# Recognising a helical surface on a YpoC-like protein

A surface rich in leucine, alanine and aromatic side chains offers a binder plenty of nonpolar area but few directional interactions. Where acidic groups and exposed backbone border it, the binder must cover the hydrophobic part without stranding polar atoms away from water. This was the problem posed by a YpoC-like domain-containing protein from Bacillaceae, and the binder was a nanobody. All structures and binding outcomes described here came from computation, and none was measured.

Target sequence: MSRFHTDLFQAWKKKSPEIGLLFREKKYQQAVSPMQSNLKQFKQALALLNGTDESVLDVNTLKHKPINVVERMLYIEENLSQYHAFIQLQALYEELEKLYAKVAILEAYQE

Starting nanobody: QVQLQESGGGLVQAGGSLRLSCAASGNIFSSFRMGWYRQAPGKEREFVAAIFGNVYTIYADSVKGRFTISRDNAKNTVYLQMNSLKPEDTAVYYCASPGRSYWGQGTQVTVSS

Co-folded model of the target and the binder:
Amino acid sequence: MSRFHTDLFQAWKKKSPEIGLLFREKKYQQAVSPMQSNLKQFKQALALLNGTDESVLDVNTLKHKPINVVERMLYIEENLSQYHAFIQLQALYEELEKLYAKVAILEAYQE
Amino acid sequence: QVQLQESGGGLVQAGGSLRLSCAASGNIFSSFRMGWYRQAPGKEREFVAAIFGNVYTIYADSVKGRFTISRDNAKNTVYLQMNSLKPEDTAVYYCASPGRSYWGQGTQVTVSS
Repeated sequence: MSRFHTDLFQAWKKKSPEIGLLFREKKYQQAVSPMQSNLKQFKQALALLNGTDESVLDVNTLKHKPINVVERMLYIEENLSQYHAFIQLQALYEELEKLYAKVAILEAYQE
Repeated sequence: QVQLQESGGGLVQAGGSLRLSCAASGNIFSSFRMGWYRQAPGKEREFVAAIFGNVYTIYADSVKGRFTISRDNAKNTVYLQMNSLKPEDTAVYYCASPGRSYWGQGTQVTVSS
């Protein structure tokens, strides 16, 4: 079985429509848990991209990060049942995937 | 200090398969970025595949669809499953740590036609 697609981003692409449906059907409380777990997975992947561990993550010092990521993560964490927080989480995942592609190319081909 | 040890190379007929292993020692997993490279005689070392923990993989175009990189964190080991092997895959295969700061000694893969 091929492993050339990432498990995290493929899993997110399958999961995000399910979360979106919860919001469209106004099942806000049911969205809290998947929103929270996917934010945690986002933080873990952000730390991994920068060669560090989530437990000691100082986001302001990270070399590779979405713009304003601290404010955006705090907003999501405080508003897990809000549709706009879901939209923000989607944007963060898209941006992180692009950063992974950039860093992977740099690591693969840089001298 | 990190030590990387490749294994699993050998002689195989074209169309065959091999699985390479890279056992890592030391405290390397803080960055979790591991890769495979190869060098054929008289050629420069070239990128084959890389894995970022369980999050992201990337492959050289020449091996995409035929090779799969994977990781077993419990064993601190990275694998390269090589299917549909071709004579042009003949090379010494090396695993490497992030930034290519640490390299293994390499394992020879020879694909006969």

Numbering ran sequentially along each chain, without an antibody scheme. At the start, the nanobody's CDR2 loop lay across the target's helices, from F9 and L48 to Y100, A104 and I105, while framework F47 rested against the target's A108 and Y109. In each round, replacements were made in the nanobody and compared with the working design, the best found up to then.

## The margins and the charge at E107

Round 1 made Y59→S in CDR2, where the tyrosine had no lasting contact with the target. The modelled interaction got weaker, and the starting design was kept. The variant could not be placed with confidence. The contacts did not explain this, though the ring may have supported the nanobody's own structure.

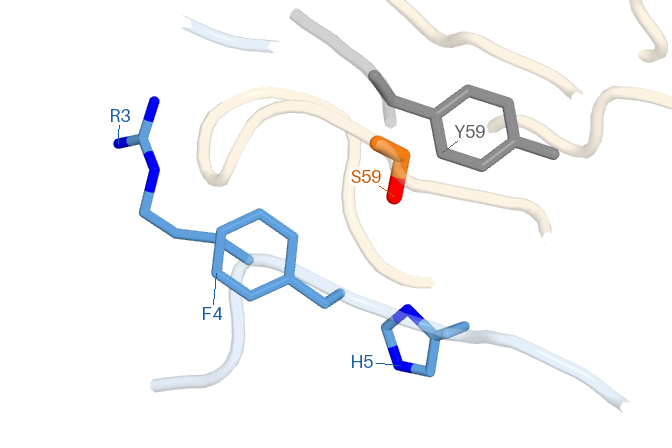
Y59→S near the target's R3, F4 and H5, with the old side chain gray, the new one orange and target residues blue, as in the other close-ups. Dashes in these pictures mark polar contacts in a single prediction; the discussion ignores those that don't recur across predictions.

Round 2 tried S31→Y in CDR1, at a serine that also stood clear of the target. Predicted binding was about the same, and the serine stayed. Nanobody R33 gained a hydrogen bond to the backbone of target L49, but the tyrosine itself found no steady partner.

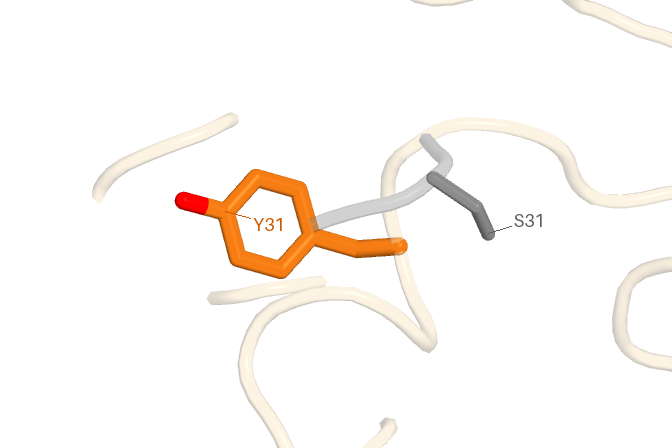
S31→Y, with the old binder laid onto the new pose and no target residue close enough to draw.

In round 3, R33→E replaced the CDR1 arginine that formed a salt bridge with target E107. The variant was a far poorer predicted binder and was dropped. No reliable pose emerged, probably because an attraction had become a repulsion between carboxylates.

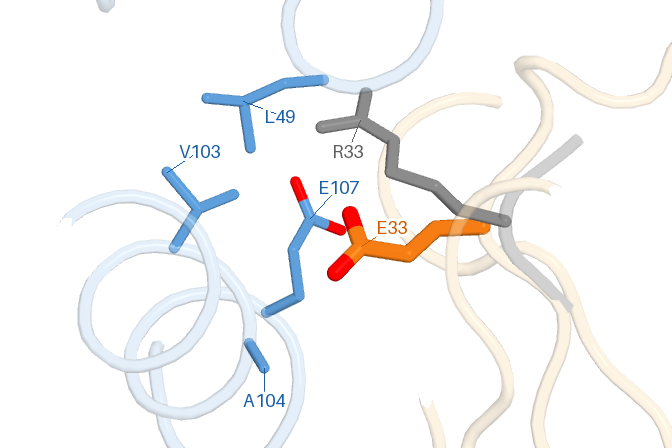
R33→E laid onto the earlier pose, beside target L49, V103, A104 and E107.

## CDR2 and the target's N-terminal stretch

Round 4 introduced I51→K at a CDR2 isoleucine with no persistent target contact. The modelled interaction got stronger, and this became the working design. The lysine just reached target D7, and framework Y37 settled against target A108. A positive charge near the aspartate plausibly helped, even at such a light touch.

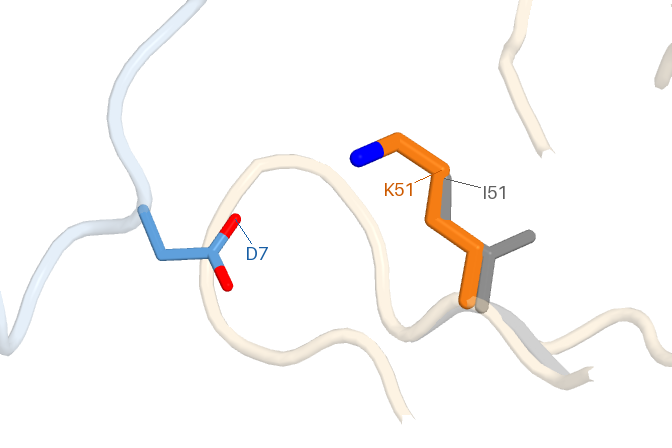
I51→K beside target D7.

Round 5 combined N54→H + R100→N. In CDR2, N54 had rested against target H5 and made a backbone-to-backbone hydrogen bond with L8. In CDR3, R100 had lain along target Q110 and E111, hydrogen-bonding to the Q110 backbone. The pair gave a poorer predicted binder and was discarded.

The histidine only grazed target T6, D7 and L8, and the new asparagine held no contact. Nanobody R33 traded its packing against L48 for a bond to the L49 backbone, and Y37 lost its bond to the A108 backbone. Lost hydrogen bonds were a likely cost, but neither replacement could be singled out.

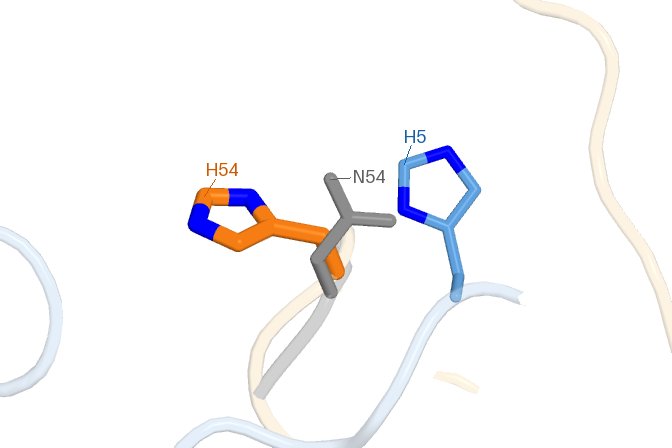
N54→H beside target H5.

## The helical face around A104

Round 6 made F32→Y + F52→L. The CDR1 ring at 32 had brushed target L48, and the CDR2 ring at 52 had lain against target Y100 and A104. The modelled interaction became much weaker, so neither was kept. There was no trustworthy pose. Leucine may have covered the helix less well than a flat ring, although the added hydroxyl at 32 could also have interfered.

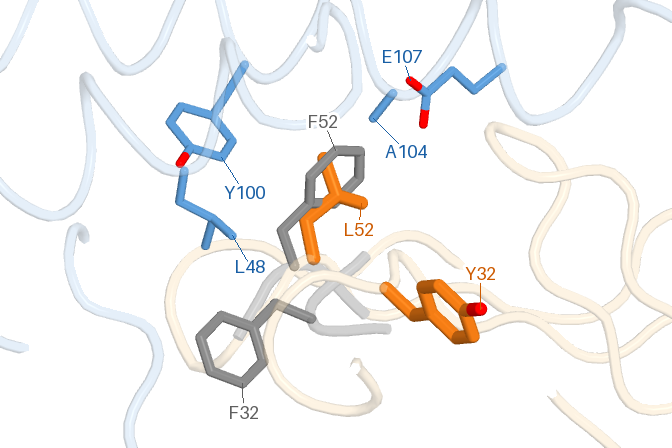
F32→Y + F52→L with target L48, Y100, A104 and E107.

Round 7 paired F52→Y, at that same ring over Y100 and A104, with T57→A, whose threonine had a backbone hydrogen bond to target D7. The result was a far better predicted binder and the new working design. Y52 kept the ring's packing and added a hydrogen bond to target E107, while A57 only skimmed D7. Tyrosine seemed well matched to a nonpolar patch edged by a carboxylate, though the alanine's share was not separated.

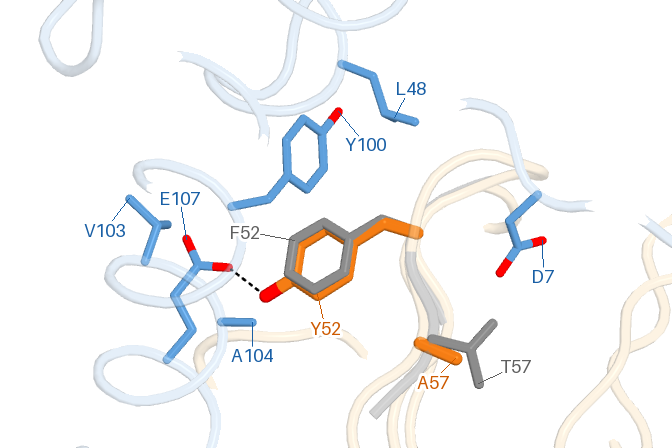
F52→Y + T57→A among target D7, L48, Y100, V103, A104 and E107.

In round 8 came I58→L + R100→Q. The CDR2 isoleucine had covered target A104 and I105, and the arginine had bonded to the target's Q110 backbone and leaned on E111. The modelled interaction strengthened, and both were carried forward. Leucine covered the same residues, and glutamine kept the hydrogen bond without the E111 contact. Its extra reach over asparagine may have preserved that bond, but the contacts did not account for the gain.

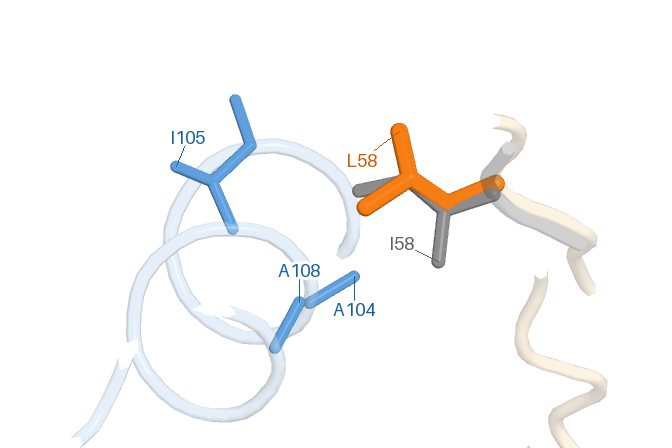
I58→L against target A104, I105 and A108.

## CDR1 and CDR3

Round 9 tested S31→L, at a serine still out of contact with the target. This was a much poorer predicted binder and was set aside. The leucine made no stable contact either, yet the pose shifted. Nanobody F29 left target L48, T52 and D53, while framework E44 engaged target Y109 and R45 bonded to the A108 backbone. Since tyrosine had been tolerated here earlier, bulk alone was an unlikely cause, and the reason for the shift remained unclear.

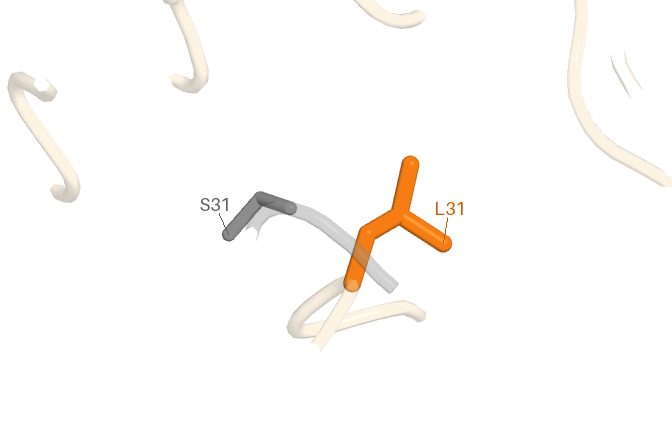
S31→L, with no target residue near enough to be drawn.

Round 10 made R33→F. The arginine now lay against target L48, hydrogen-bonded to the L49 backbone and paired with E107. Predicted binding became far weaker, and arginine was retained. The variant had no dependable pose. A phenyl ring might have suited the leucine, but it could supply neither the charge nor the hydrogen bond.

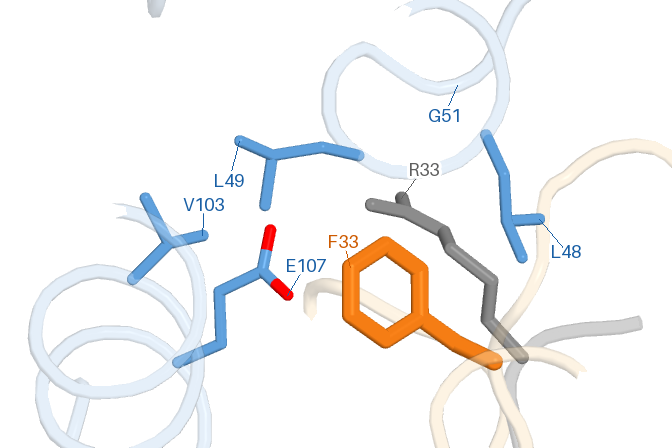
R33→F laid onto the earlier pose, among target L48, L49, G51, V103 and E107.

Round 11 joined S31→L + P98→G, replacing the non-contacting serine and a CDR3 proline that rested against target E107. The modelled interaction was far weaker, and the working design stood. No convincing pose was found. The leucine had been damaging alone, so this round said little about the glycine.

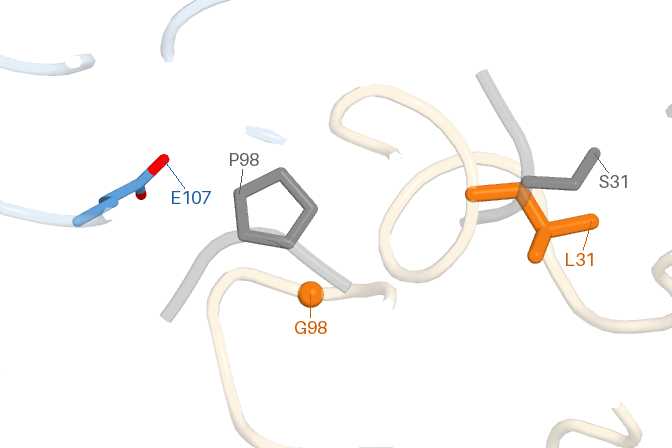
S31→L + P98→G laid onto the earlier pose, with target E107.

Round 12 brought R33→Y + Y56→F. The arginine had engaged target L48, L49 and E107, and Y56 in CDR2 had nestled among target F9, Y100, A101 and A104. A far poorer predicted binder resulted and was not kept. Its position on the target was uncertain. Losing the arginine could have sufficed, as earlier rounds suggested, leaving the value of the Y56 hydroxyl unknown.

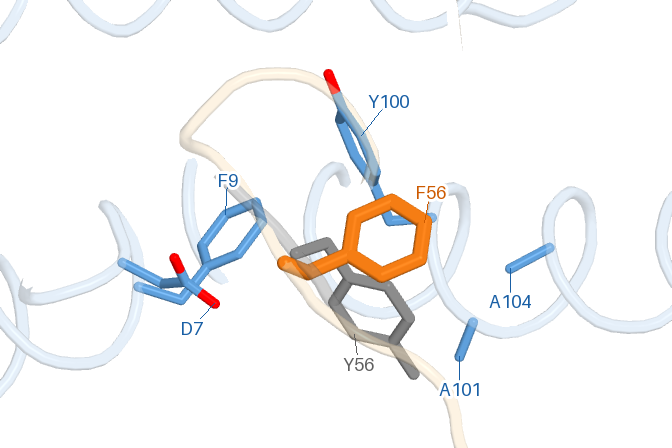
Y56→F laid onto the earlier pose, among target D7, F9, Y100, A101 and A104.

## The CDR2 tip and the residues around E107

Round 13 made N54→R + V55→Y. The asparagine had shared a backbone hydrogen bond with target L8, and the valine had sat among target L8, F9, A45 and Y100. The modelled interaction weakened greatly, and the pair was rejected.

R54 hydrogen-bonded to target Q41 and Q44 instead of L8. Y55 touched L8, Q44, A45, L48 and Y100, but no longer F9. Elsewhere, nanobody F29 lost target L48, and K51 lost a salt bridge it had by then formed with D7. The larger side chains probably displaced the loop, at a cost their new contacts did not repay.

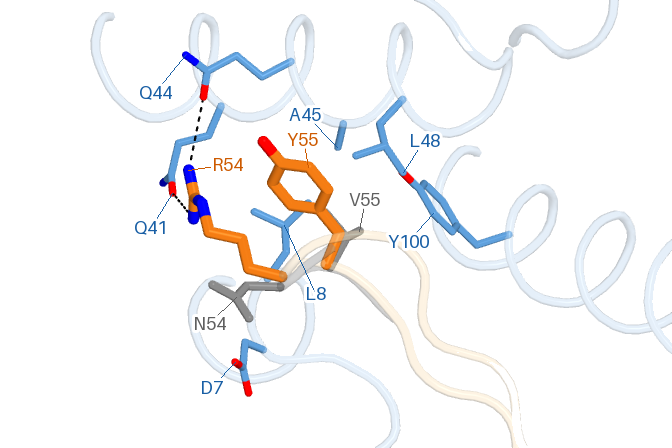
N54→R + V55→Y among target D7, L8, Q41, Q44, A45, L48 and Y100.

Round 14 combined Y52→L + G99→S. The tyrosine had covered target Y100 and A104 and bonded to E107, and the CDR3 glycine had made a backbone-to-backbone hydrogen bond with E107. The variant was a much poorer predicted binder and went no further. It lacked a credible pose. Leucine removed both ring and hydroxyl, and serine may have disfavoured a backbone shape open to glycine, so either could have been responsible.

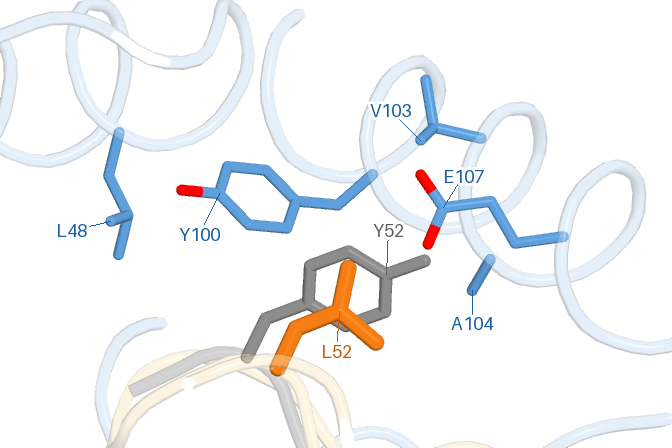
Y52→L beside target L48, Y100, V103, A104 and E107.

In round 15, P98→G was made alone, removing the proline ring that lay against target E107. Predicted binding fell steeply, and the proline stayed. The complex could not be modelled with confidence. Besides its direct contact, proline probably stiffened CDR3 and positioned the neighbouring G99 for its hydrogen bond.

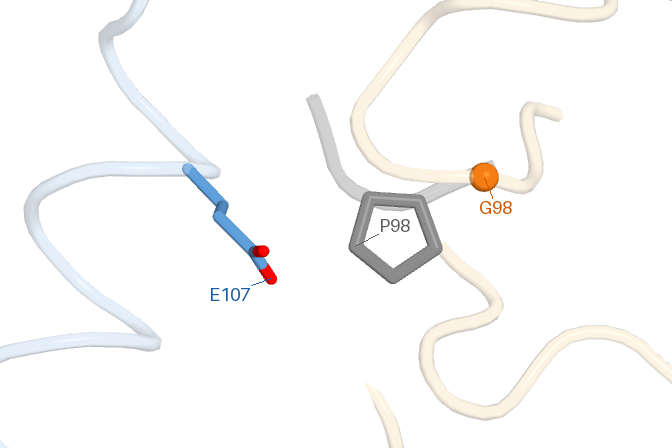
P98→G laid onto the earlier pose, next to target E107.

Round 16 tried Y52→I + Y56→F. Both tyrosines had lain against target Y100 and A104, with Y52 also bonding to E107 and Y56 touching F9 and A101. The modelled interaction got far weaker, leaving the working design unchanged. No pose was well supported. The result fitted a preference for an aromatic ring at 52, though every aliphatic replacement there had come with a second change.

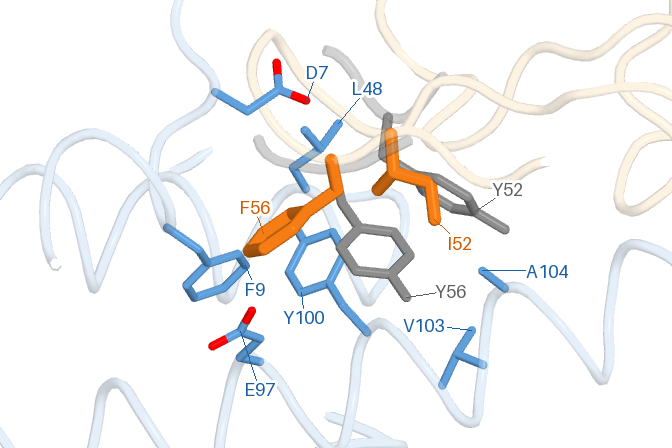
Y52→I + Y56→F laid onto the earlier pose, with target D7, F9, L48, E97, Y100, V103 and A104.

Round 17 made R33→K + G53→R, exchanging the arginine that bridged target L48, L49 and E107 and a CDR2 glycine that lightly touched L48. This gave a far poorer predicted binder, which was discarded. Again the placement was unreliable. Lysine kept the charge but may not have spanned the same partners, and an arginine at 53 may have crowded the helix.

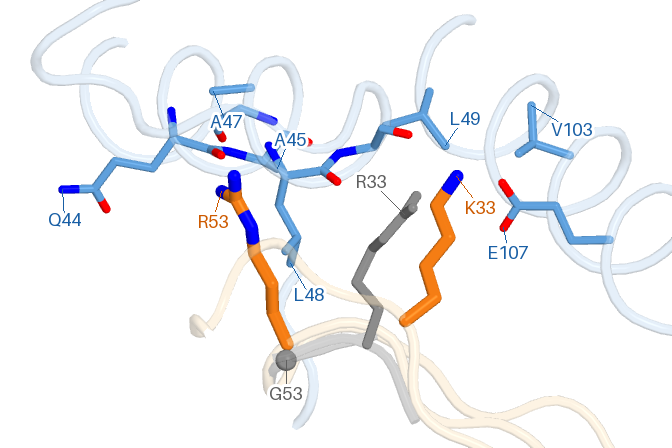
R33→K + G53→R laid onto the earlier pose, with target Q44, A45, A47, L48, L49, T52, V103 and E107.

Round 18 applied R33→E to the present working design, at the same arginine contacting target L48, L49 and E107. The modelled interaction was much weaker, and the replacement was dropped. As in round 3, no secure pose appeared, which suggested that the gains elsewhere could not offset a negative charge facing E107.

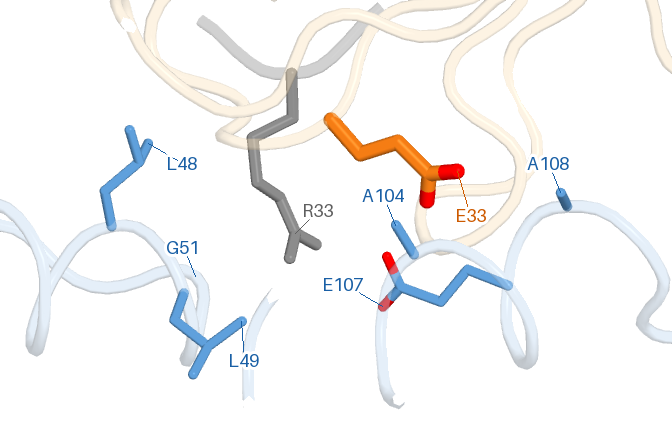
R33→E laid onto the earlier pose, among target L48, L49, G51, A104, E107 and A108.

## The assembled interface

The best design overall was that of round 8, carrying I51→K + F52→Y + T57→A + I58→L + R100→Q. It was a far better predicted binder than the starting nanobody, and its interface was modelled with confidence.

Final nanobody: QVQLQESGGGLVQAGGSLRLSCAASGNIFSSFRMGWYRQAPGKEREFVAAKYGNVYALYADSVKGRFTISRDNAKNTVYLQMNSLKPEDTAVYYCASPGQSYWGQGTQVTVSS

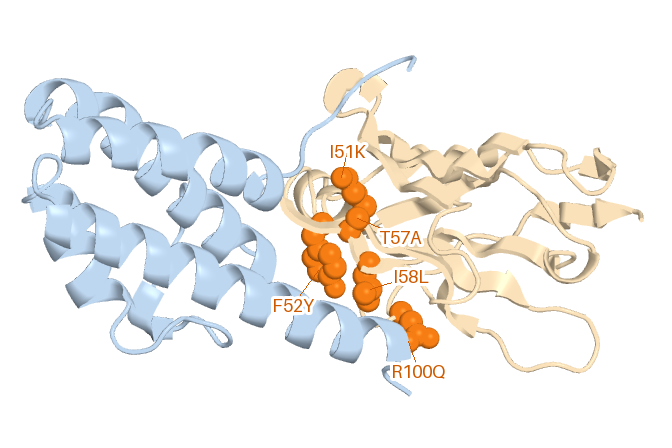
The final complex, with the target pale blue, the binder pale orange and the side chains that differ from the start as orange spheres.

The predictions favoured a hydrophobic centre held by polar partners. Nanobody V55, Y56 and L58 covered the target's F9, A45, Y100, A101, A104 and I105, which suggested a compact side chain at 55, a ring at 56 and an aliphatic one at 58. Nanobody F29 covered the region of target L48, and Y37 and F47 lay over A108.

Around target E107, the predictions favoured arginine at nanobody position 33, tyrosine at 52 and proline at 98, followed by the backbone of G99. At the edges they favoured lysine at 51 facing target D7, N54 for its backbone bond to L8, and a side chain at 100 able to reach the Q110 backbone. They argued against acidic or aromatic residues at 33, glycine at 98 and, from paired replacements only, aliphatic residues at 52 or added bulk at 53 to 55. Leucine at 31 and serine at 59 were also disfavoured, even though neither position had held a steady contact with the target.